Shaping a minibinder against Enterococcus phage tail assembly chaperone G

The target was phage tail assembly chaperone G from Enterococcus, possibly a single domain of it. Its site was a mostly helical surface, with methionines and aromatic residues bordered by glutamates.

Target sequence: MAIKIKFKLNGKNRTFTQQTINARKMRKLFKFYSDMSKVENGETTKSELDVLDDMLILVENFFDDQDVNFDNLLDGLEATELMPTLQDVFEQVAQLGQDEKKI

Starting binder, 92 residues: DKFERLLRRVQGKVNNPKNITMSEILMLKGYYYTGLVGERLAKRAQKRLKEIGSKDEKLKKLVKYYKDHYKKQAEQVKALLKDIKRKMAENS

This is the structural model for those sequences.
């Protein structure tokens, strides 16, 4: 199942589609959650801005399209769109991690 | 809307946690961390508006709304994940 992200690029609203998420990309999501668990347990420290940067880099990693990158995401999303957009992408990737087989 | 449906769906499974999927846990964690970041960013914006003496009351209300919104999102997910962990320990 493909994942999608929407943001403005070069003055136009664009939709970008990634057809597949391979194991390397999925591993980066798991690594991010593992690192966040360590922050919660007090084993490491990260600012909220560092976590945001990590989320943006993670989204950049999910898409092979090089127009989906850290700077374009920051420039193409209004302040109120930023967190909902990240949430939507993470939700879509998480759904791909479930291999649904017909019973 | 999607968050509320997910929260309700997983809450209905807490007493039988083996029915909660890995996908559902990963989605909850996504909402948790975006909630934490969203709240803190809204707090920074709120502090900045106070520092510059902003008189933009619409913007102040919007920033407060998002701060409270993301705080509630993170708190709801944290409570649910804690309940899941507790119920799984009881069933082991």
């Amino acid at each position: 199942m493909a994942i999608k992200i929407k943001f403005k690029l070069n003055g136009k609203n664009r939709t970008f589609t990634q057809q597949t998420i391979n194991a390397r990309k999925m591993r980066k999501l798991f690594k991010f959650y593992s690192d966040m668990s360590k922050v919660e347990n007090g084993e490491t420290t990260k600012s909220e801005l560092d976590v945001l940067d990590d989320m943006l880099i993670l989204v950049e990693n999910f898409f092979d399209d090089q127009d989906v990158n850290f700077d374009n995401l920051l420039d193409g999303l209004e302040a109120t769109e930023l967190m909902p957009t990240l949430q939507d992408v993470f939700e879509q990737v998480a759904q791909l991690g479930q291999d649904e087989k017909k019973i | 809307d999607k968050f509320e449906r997910l929260l309700r769906r997983v809450q209905g499974k807490v007493n039988n946690p083996k029915n909660i999927t890995m996908s559902e846990i990963l989605m909850l964690k996504g909402y948790y961390y975006t909630g934490l970041v969203g709240e803190r960013l809204a707090k920074r914006a709120q502090k900045r508006l106070k520092e510059i003496g902003s008189k933009d009351e619409k913007l102040k209300k919007l920033v407060k709304y998002y701060k409270d919104h993301y705080k509630k999102q993170a708190e709801q997910v944290k409570a649910l994940l804690k309940d899941i962990k507790r119920k799984m320990a009881e069933n082991s």

The binder's second helix made most of the starting contacts, running from around target Ala94, past target Tyr33 and Gln87, to target Glu48. Every effect below comes from computed structures and rankings, and none was confirmed by experiment. Each mutant was built on and compared with the best design so far, called the template, and all swaps were on the binder.

1. T34E replaced a helix 2 threonine that lay against target Met55, Met83 and Phe90 and hydrogen-bonded to target Gln87. Predicted binding was far down against the template. The mutant could not be placed on the target reliably, probably because a longer, charged side chain fitted poorly among those nonpolar residues.

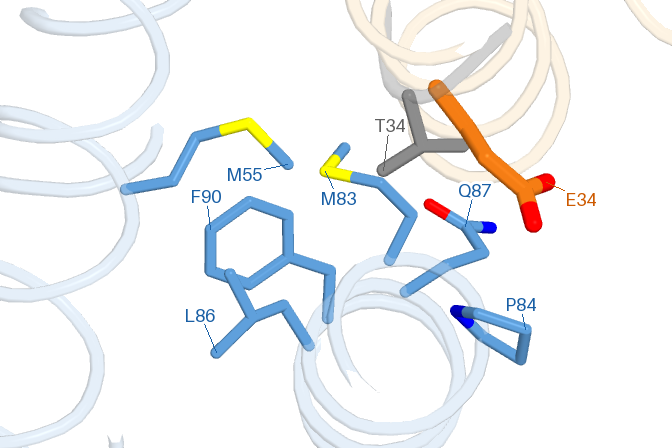
T34E near target Met55, Met83, Gln87 and Phe90, with the old side chain gray, the new one orange and target residues blue. In every panel, a dashed line is a polar contact in that particular model; the description keeps to bonds found in a majority of the models.

2. Y33L removed a helix 2 tyrosine that touched target Tyr33 and Met36 and hydrogen-bonded to target Glu40. The swap was predicted to weaken binding. Leucine reached target Phe32, Tyr33 and Met36 but lost Glu40, while binder Thr34 and Val37 came off target Met55. The missing hydroxyl and looser packing may both have mattered.

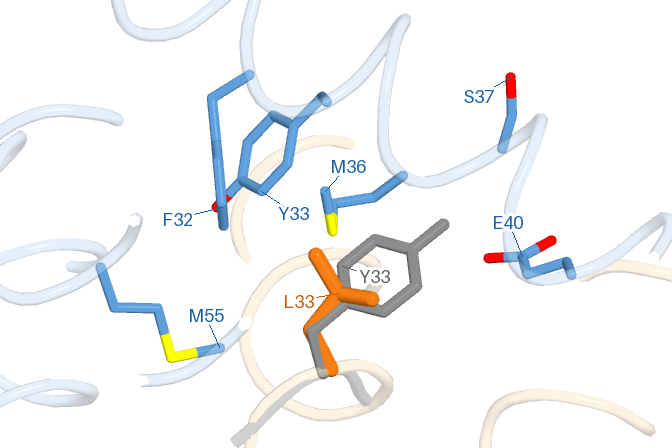
Y33L beside target Phe32, Tyr33, Met36 and Glu40.

3. M27Q, Y32R and G38I all fell in helix 2, where Met27 rested on target Glu91, Ala94 and Gln95, Tyr32 met target Glu40, and Gly38 grazed target Met83. In the model, this mutant engaged the target less tightly than the template did. Gln27 hydrogen-bonded to target Gln95, Arg32 formed a salt bridge with target Glu40, and Ile38 leaned on target Met83. The new contacts may have displaced better ones, since binder Tyr33 lost target Glu40 and binder Thr34 lost target Met83.

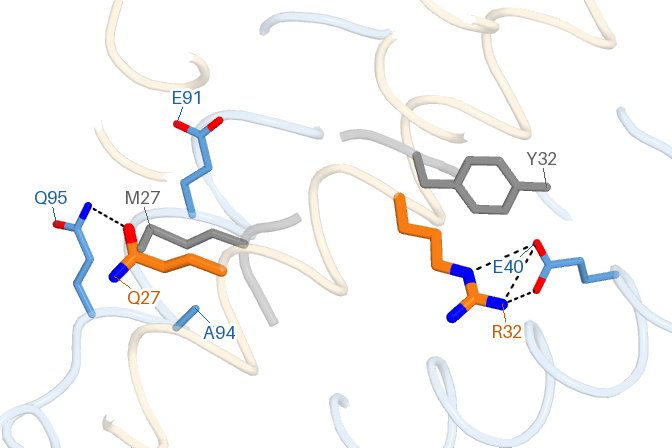
M27Q and Y32R with target Glu40, Glu91, Ala94 and Gln95.

4. T34V and Q73M changed two hydrogen-bond partners of target Gln87, on helices 2 and 3. The prediction was a worse binder. Val34 still touched target Met83 and Gln87 but not Met55 or Phe90, and binder Met73 only brushed that glutamine. Losing both hydrogen bonds was a plausible cause, though the swaps were not separated.

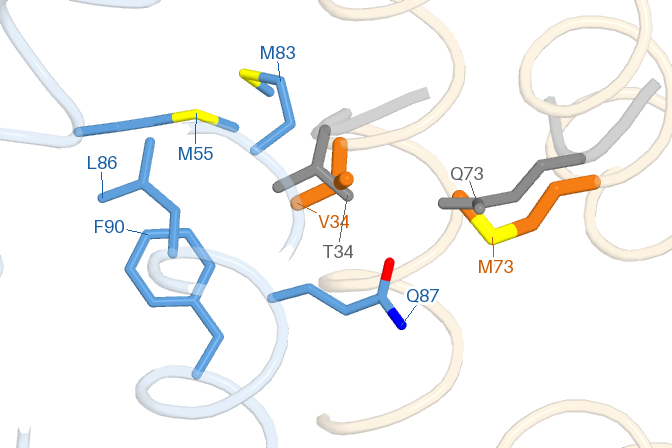
T34V and Q73M with target Met55, Met83, Gln87 and Phe90.

5. M27A shortened the methionine lying across target Glu91, Ala94 and Gln95, and R40K changed a helix 2 arginine against target Glu48. Computed binding was up, and both swaps entered the template. Ala27 made only slight contact, while Lys40 stayed on target Glu48. The contacts did not explain the gain, although methionine may simply have been bulkier than the spot needed.

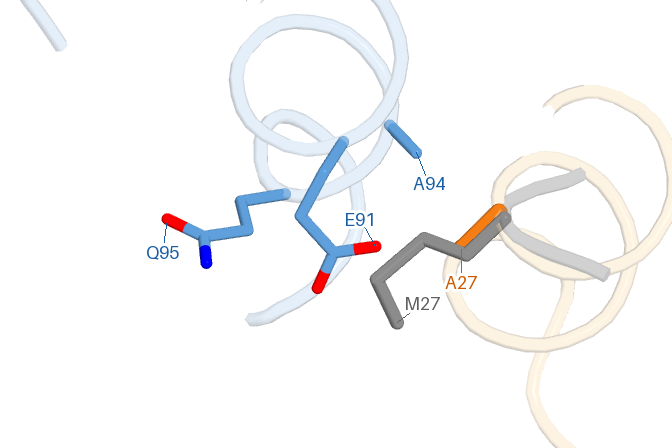
M27A facing target Glu91, Ala94 and Gln95.

6. Y32R, Y33R and Y66H replaced two tyrosines touching target Glu40 and a helix 3 tyrosine on target Thr80. They were predicted to leave binding about as it was, and were not kept. Both arginines formed salt bridges with target Glu40, but His66 hardly reached target Thr80, binder Thr34 left target Phe90, and binder Arg44 lost its salt bridge to target Glu48. Gains and losses may have cancelled.

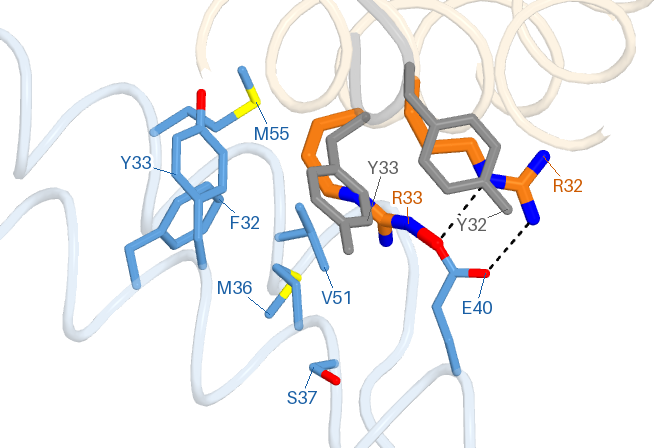
Y32R and Y33R with target Phe32, Met36, Glu40 and Met55.

7. V37L lengthened a helix 2 valine sitting among target Val51, Leu52, Met55 and Met83. The modelled mutant engaged the target more tightly than the template and took its place. Leucine kept those contacts and added target Glu48, and binder Tyr32 gained a hydrogen bond to target Glu40. The extra carbon probably filled this hydrophobic patch better, and leucine also generally suits a helix better than valine does.

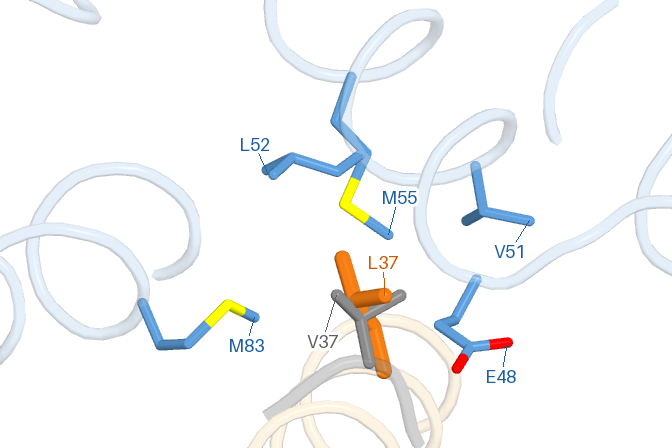
V37L among target Glu48, Val51, Leu52, Met55 and Met83.

8. M22E, E39F and D83E came together. Met22, early in helix 2, shared a backbone hydrogen bond with target Lys101, while the other two positions had no lasting target contact. The prediction showed essentially no change in binding, so the template stayed. Glu22 only skimmed target Gln98, Lys101 and Ile103, and binder Tyr31 lost its hydrogen bond to target Glu91. The other two swaps remained off the interface, which likely limited their effect.

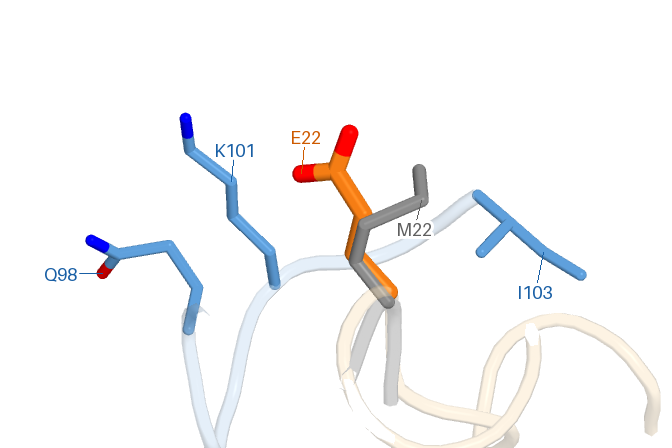
M22E near target Gln98, Lys101 and Ile103.

9. G30L and Y32R altered a helix 2 glycine whose backbone hydrogen-bonded to target Tyr33, and a tyrosine bonded to target Glu40. Predicted binding fell far below the template's, and no dependable complex emerged. Y32R had been tolerated in mutant 6, so crowding by the leucine was the likelier cause.

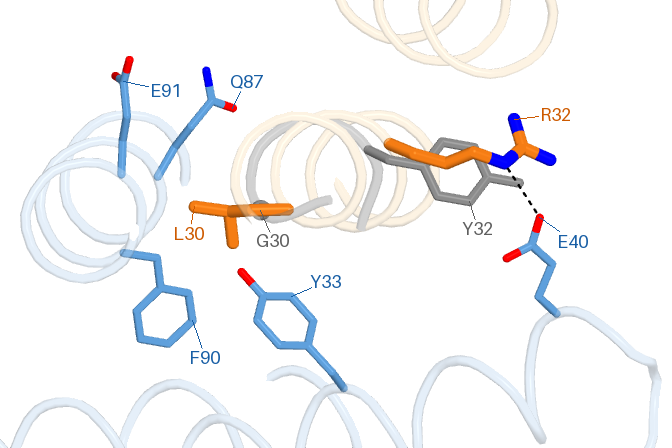
G30L and Y32R with target Tyr33, Glu40, Gln87 and Phe90.

10. K29M, G38L and M88A changed a helix 2 lysine lying on target Tyr33, the glycine beside target Met83, and a helix 3 methionine on target Ile103. They were predicted to weaken binding severely. The binder's placement was too uncertain to read contacts from. Bulk at position 38 was one suspect, as in mutant 3, but any of the swaps could have contributed.

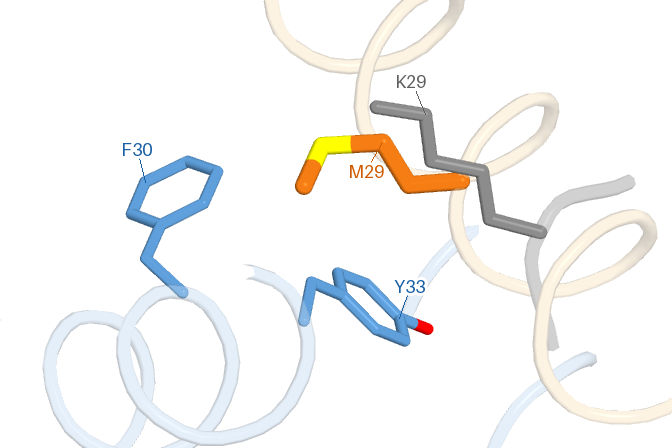
K29M beside target Phe30 and Tyr33.

11. K29L and G38A revisited the lysine on target Tyr33 and the glycine near target Met83. This mutant was computed to hold the target less tightly than the template. Leu29 kept the tyrosine contact and Ala38 pressed on the methionine, which binder Thr34 lost. Hydrogen bonds from binder Tyr33 to target Glu40 and from binder Gln73 to target Gln87 also vanished, suggesting that the binder had shifted in its seat.

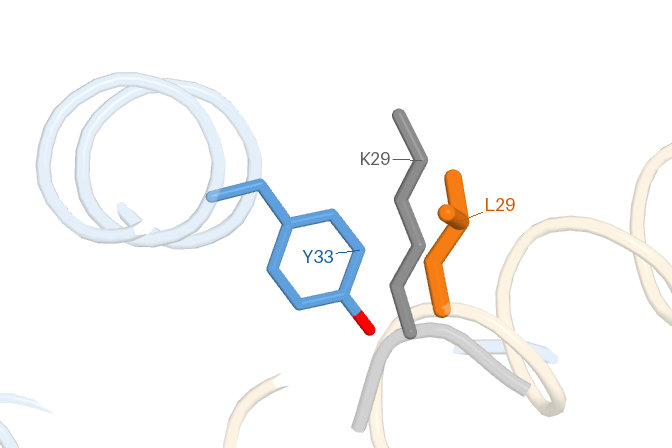
K29L next to target Tyr33.

12. R44H changed a helix 2 arginine that paired with target Glu48 and touched target Leu49, and Y70W enlarged a helix 3 tyrosine on target Met83. The result was no real change in predicted binding, and neither was kept. Trp70 spread across target Met83, Pro84 and Gln87, while His44 hydrogen-bonded to target Glu48. The wider ring may have offset the lost salt bridge and reduced contact with target Glu91.

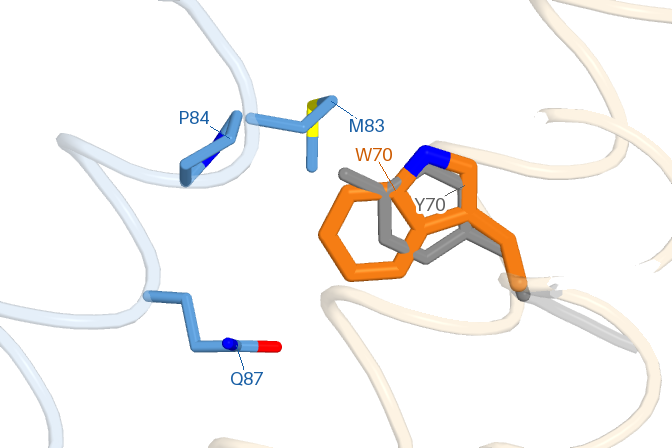
Y70W with target Met83, Pro84 and Gln87.

13. G30F was a lone swap at the glycine whose backbone bonded to target Tyr33. Modelled binding dropped steeply against the template, leaving no trustworthy arrangement of the two proteins. The helix probably ran too close to the target here to admit a ring, which also supported blaming G30L in mutant 9.

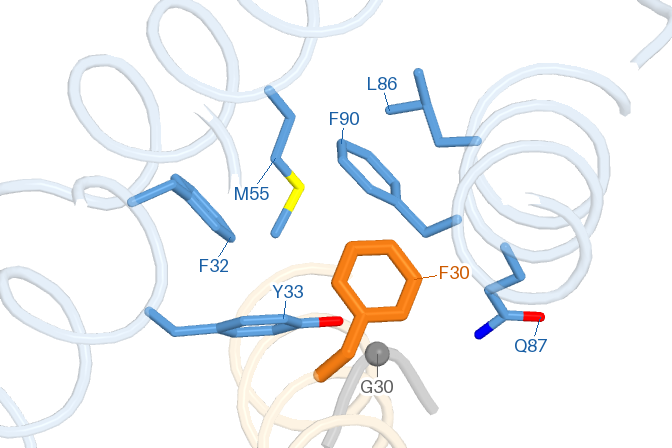
G30F amid target Tyr33, Met55, Leu86, Gln87 and Phe90.

14. K29L, alone this time, replaced the lysine resting on target Tyr33. It was predicted to leave binding much the same and was not carried forward. Leucine covered the same ring, apparently standing in for lysine's hydrocarbon stem, and binder Lys2 gained a salt bridge to target Glu91. This pointed to G38A as the liability in mutant 11, where even a methyl group seemed too much.

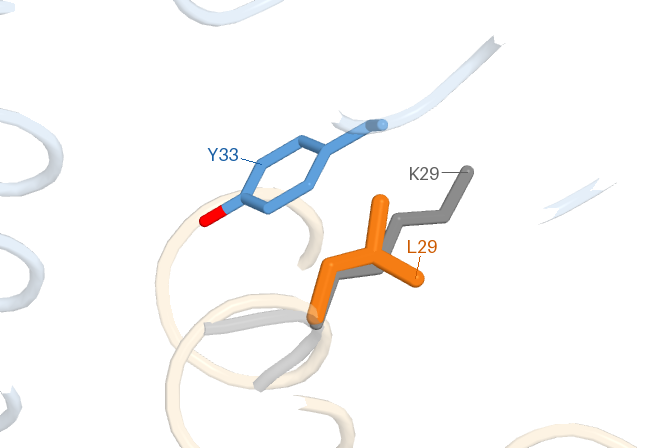
K29L with target Tyr33.

15. M22E, G35A and K82D changed the methionine backbone-bonded to target Lys101, plus a helix 2 glycine and a helix 3 lysine that both lacked consistent target contact. The prediction was a better binder, which became the template. Glu22 kept the backbone bond and lay against target Lys101 and Ile103, Ala35 grazed target Gln87, and Asp82 stayed clear. Binder Ser23 gained a hydrogen bond to the backbone of target Gly97, and binder Lys78 a salt bridge to target Glu40. Alanine may have steadied the helix and glutamate may have suited the nearby target lysines, but no swap was isolated, and M22E had also been in the neutral mutant 8.

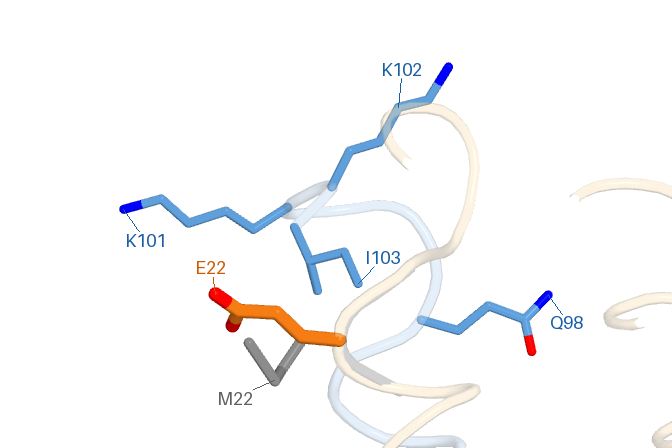
M22E alongside target Gln98, Lys101, Lys102 and Ile103.

16. G30T, Y32F and R44H changed the residues bonded to target Tyr33, Glu40 and Glu48, respectively. The mutant was predicted to engage the target far less tightly than the template. Thr30 hydrogen-bonded to target Tyr33 and touched target Phe90, Phe32 met target Glu40 without a hydrogen bond, and His44 made no stable contact. Binder Ser23 also lost its bonds to the backbone of target Ala94 and Gly97. Given the earlier swaps at position 30, threonine probably wedged the helix outward, though the other lost bonds could have added to the damage.

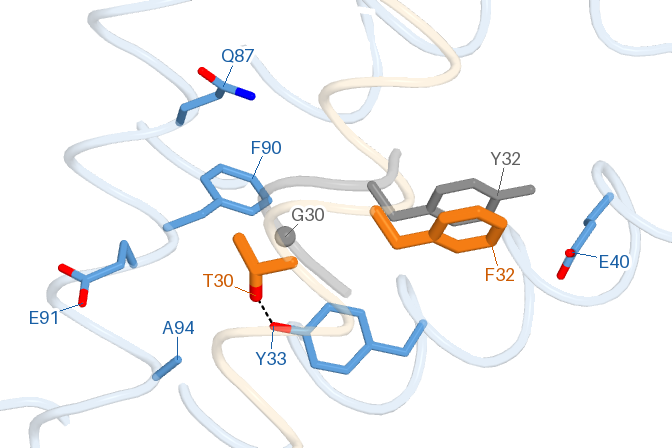
G30T and Y32F with target Tyr33, Glu40, Phe90 and Ala94.

The best design was mutant 15, carrying M22E, M27A, G35A, V37L, R40K and K82D. Its predicted binding was far better than the starting binder's, and its interface was modelled with confidence.

Final sequence: DKFERLLRRVQGKVNNPKNITESEILALKGYYYTALLGEKLAKRAQKRLKEIGSKDEKLKKLVKYYKDHYKKQAEQVKALLDDIKRKMAENS

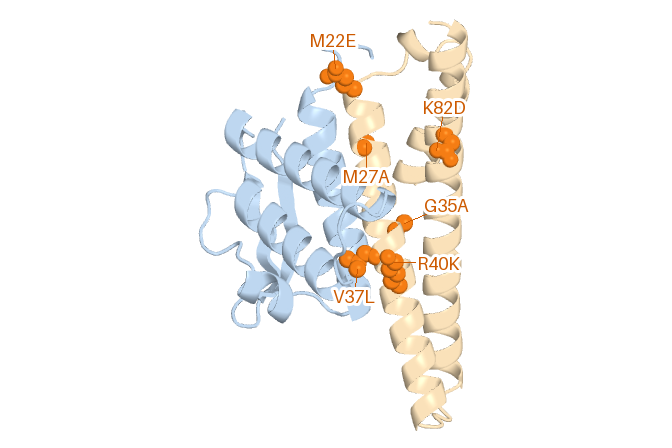
The final complex, with the target pale blue, the binder pale orange and side chains that differ from the start as orange spheres.

Overall, the predictions favored a closely seated helix 2, with glycine at binder positions 30 and 38 and leucine at 37 in the patch formed by target Val51, Leu52, Met55 and Met83. They favored side chains that combine packing with hydrogen bonding, namely binder Thr34 at target Gln87, backed by binder Gln73, and binder Tyr32 and Tyr33 at target Glu40, where a pair of arginines was also tolerated. Binder Leu26 against target Phe30 and Tyr33, and binder Tyr31 against target Glu91, belonged to this interface but were never varied.

Toward the edges, the favored design had alanine at 27 and 35, and backbone hydrogen bonds from binder Ile20 and Glu22 to target Ile103 and Lys101. Binder position 29 accepted lysine or leucine. The changes to avoid, on these predictions, were any side chain at 30 and probably at 38, glutamate at 34, and nonpolar replacements that strip the hydrogen bonds to target Glu40 and Gln87.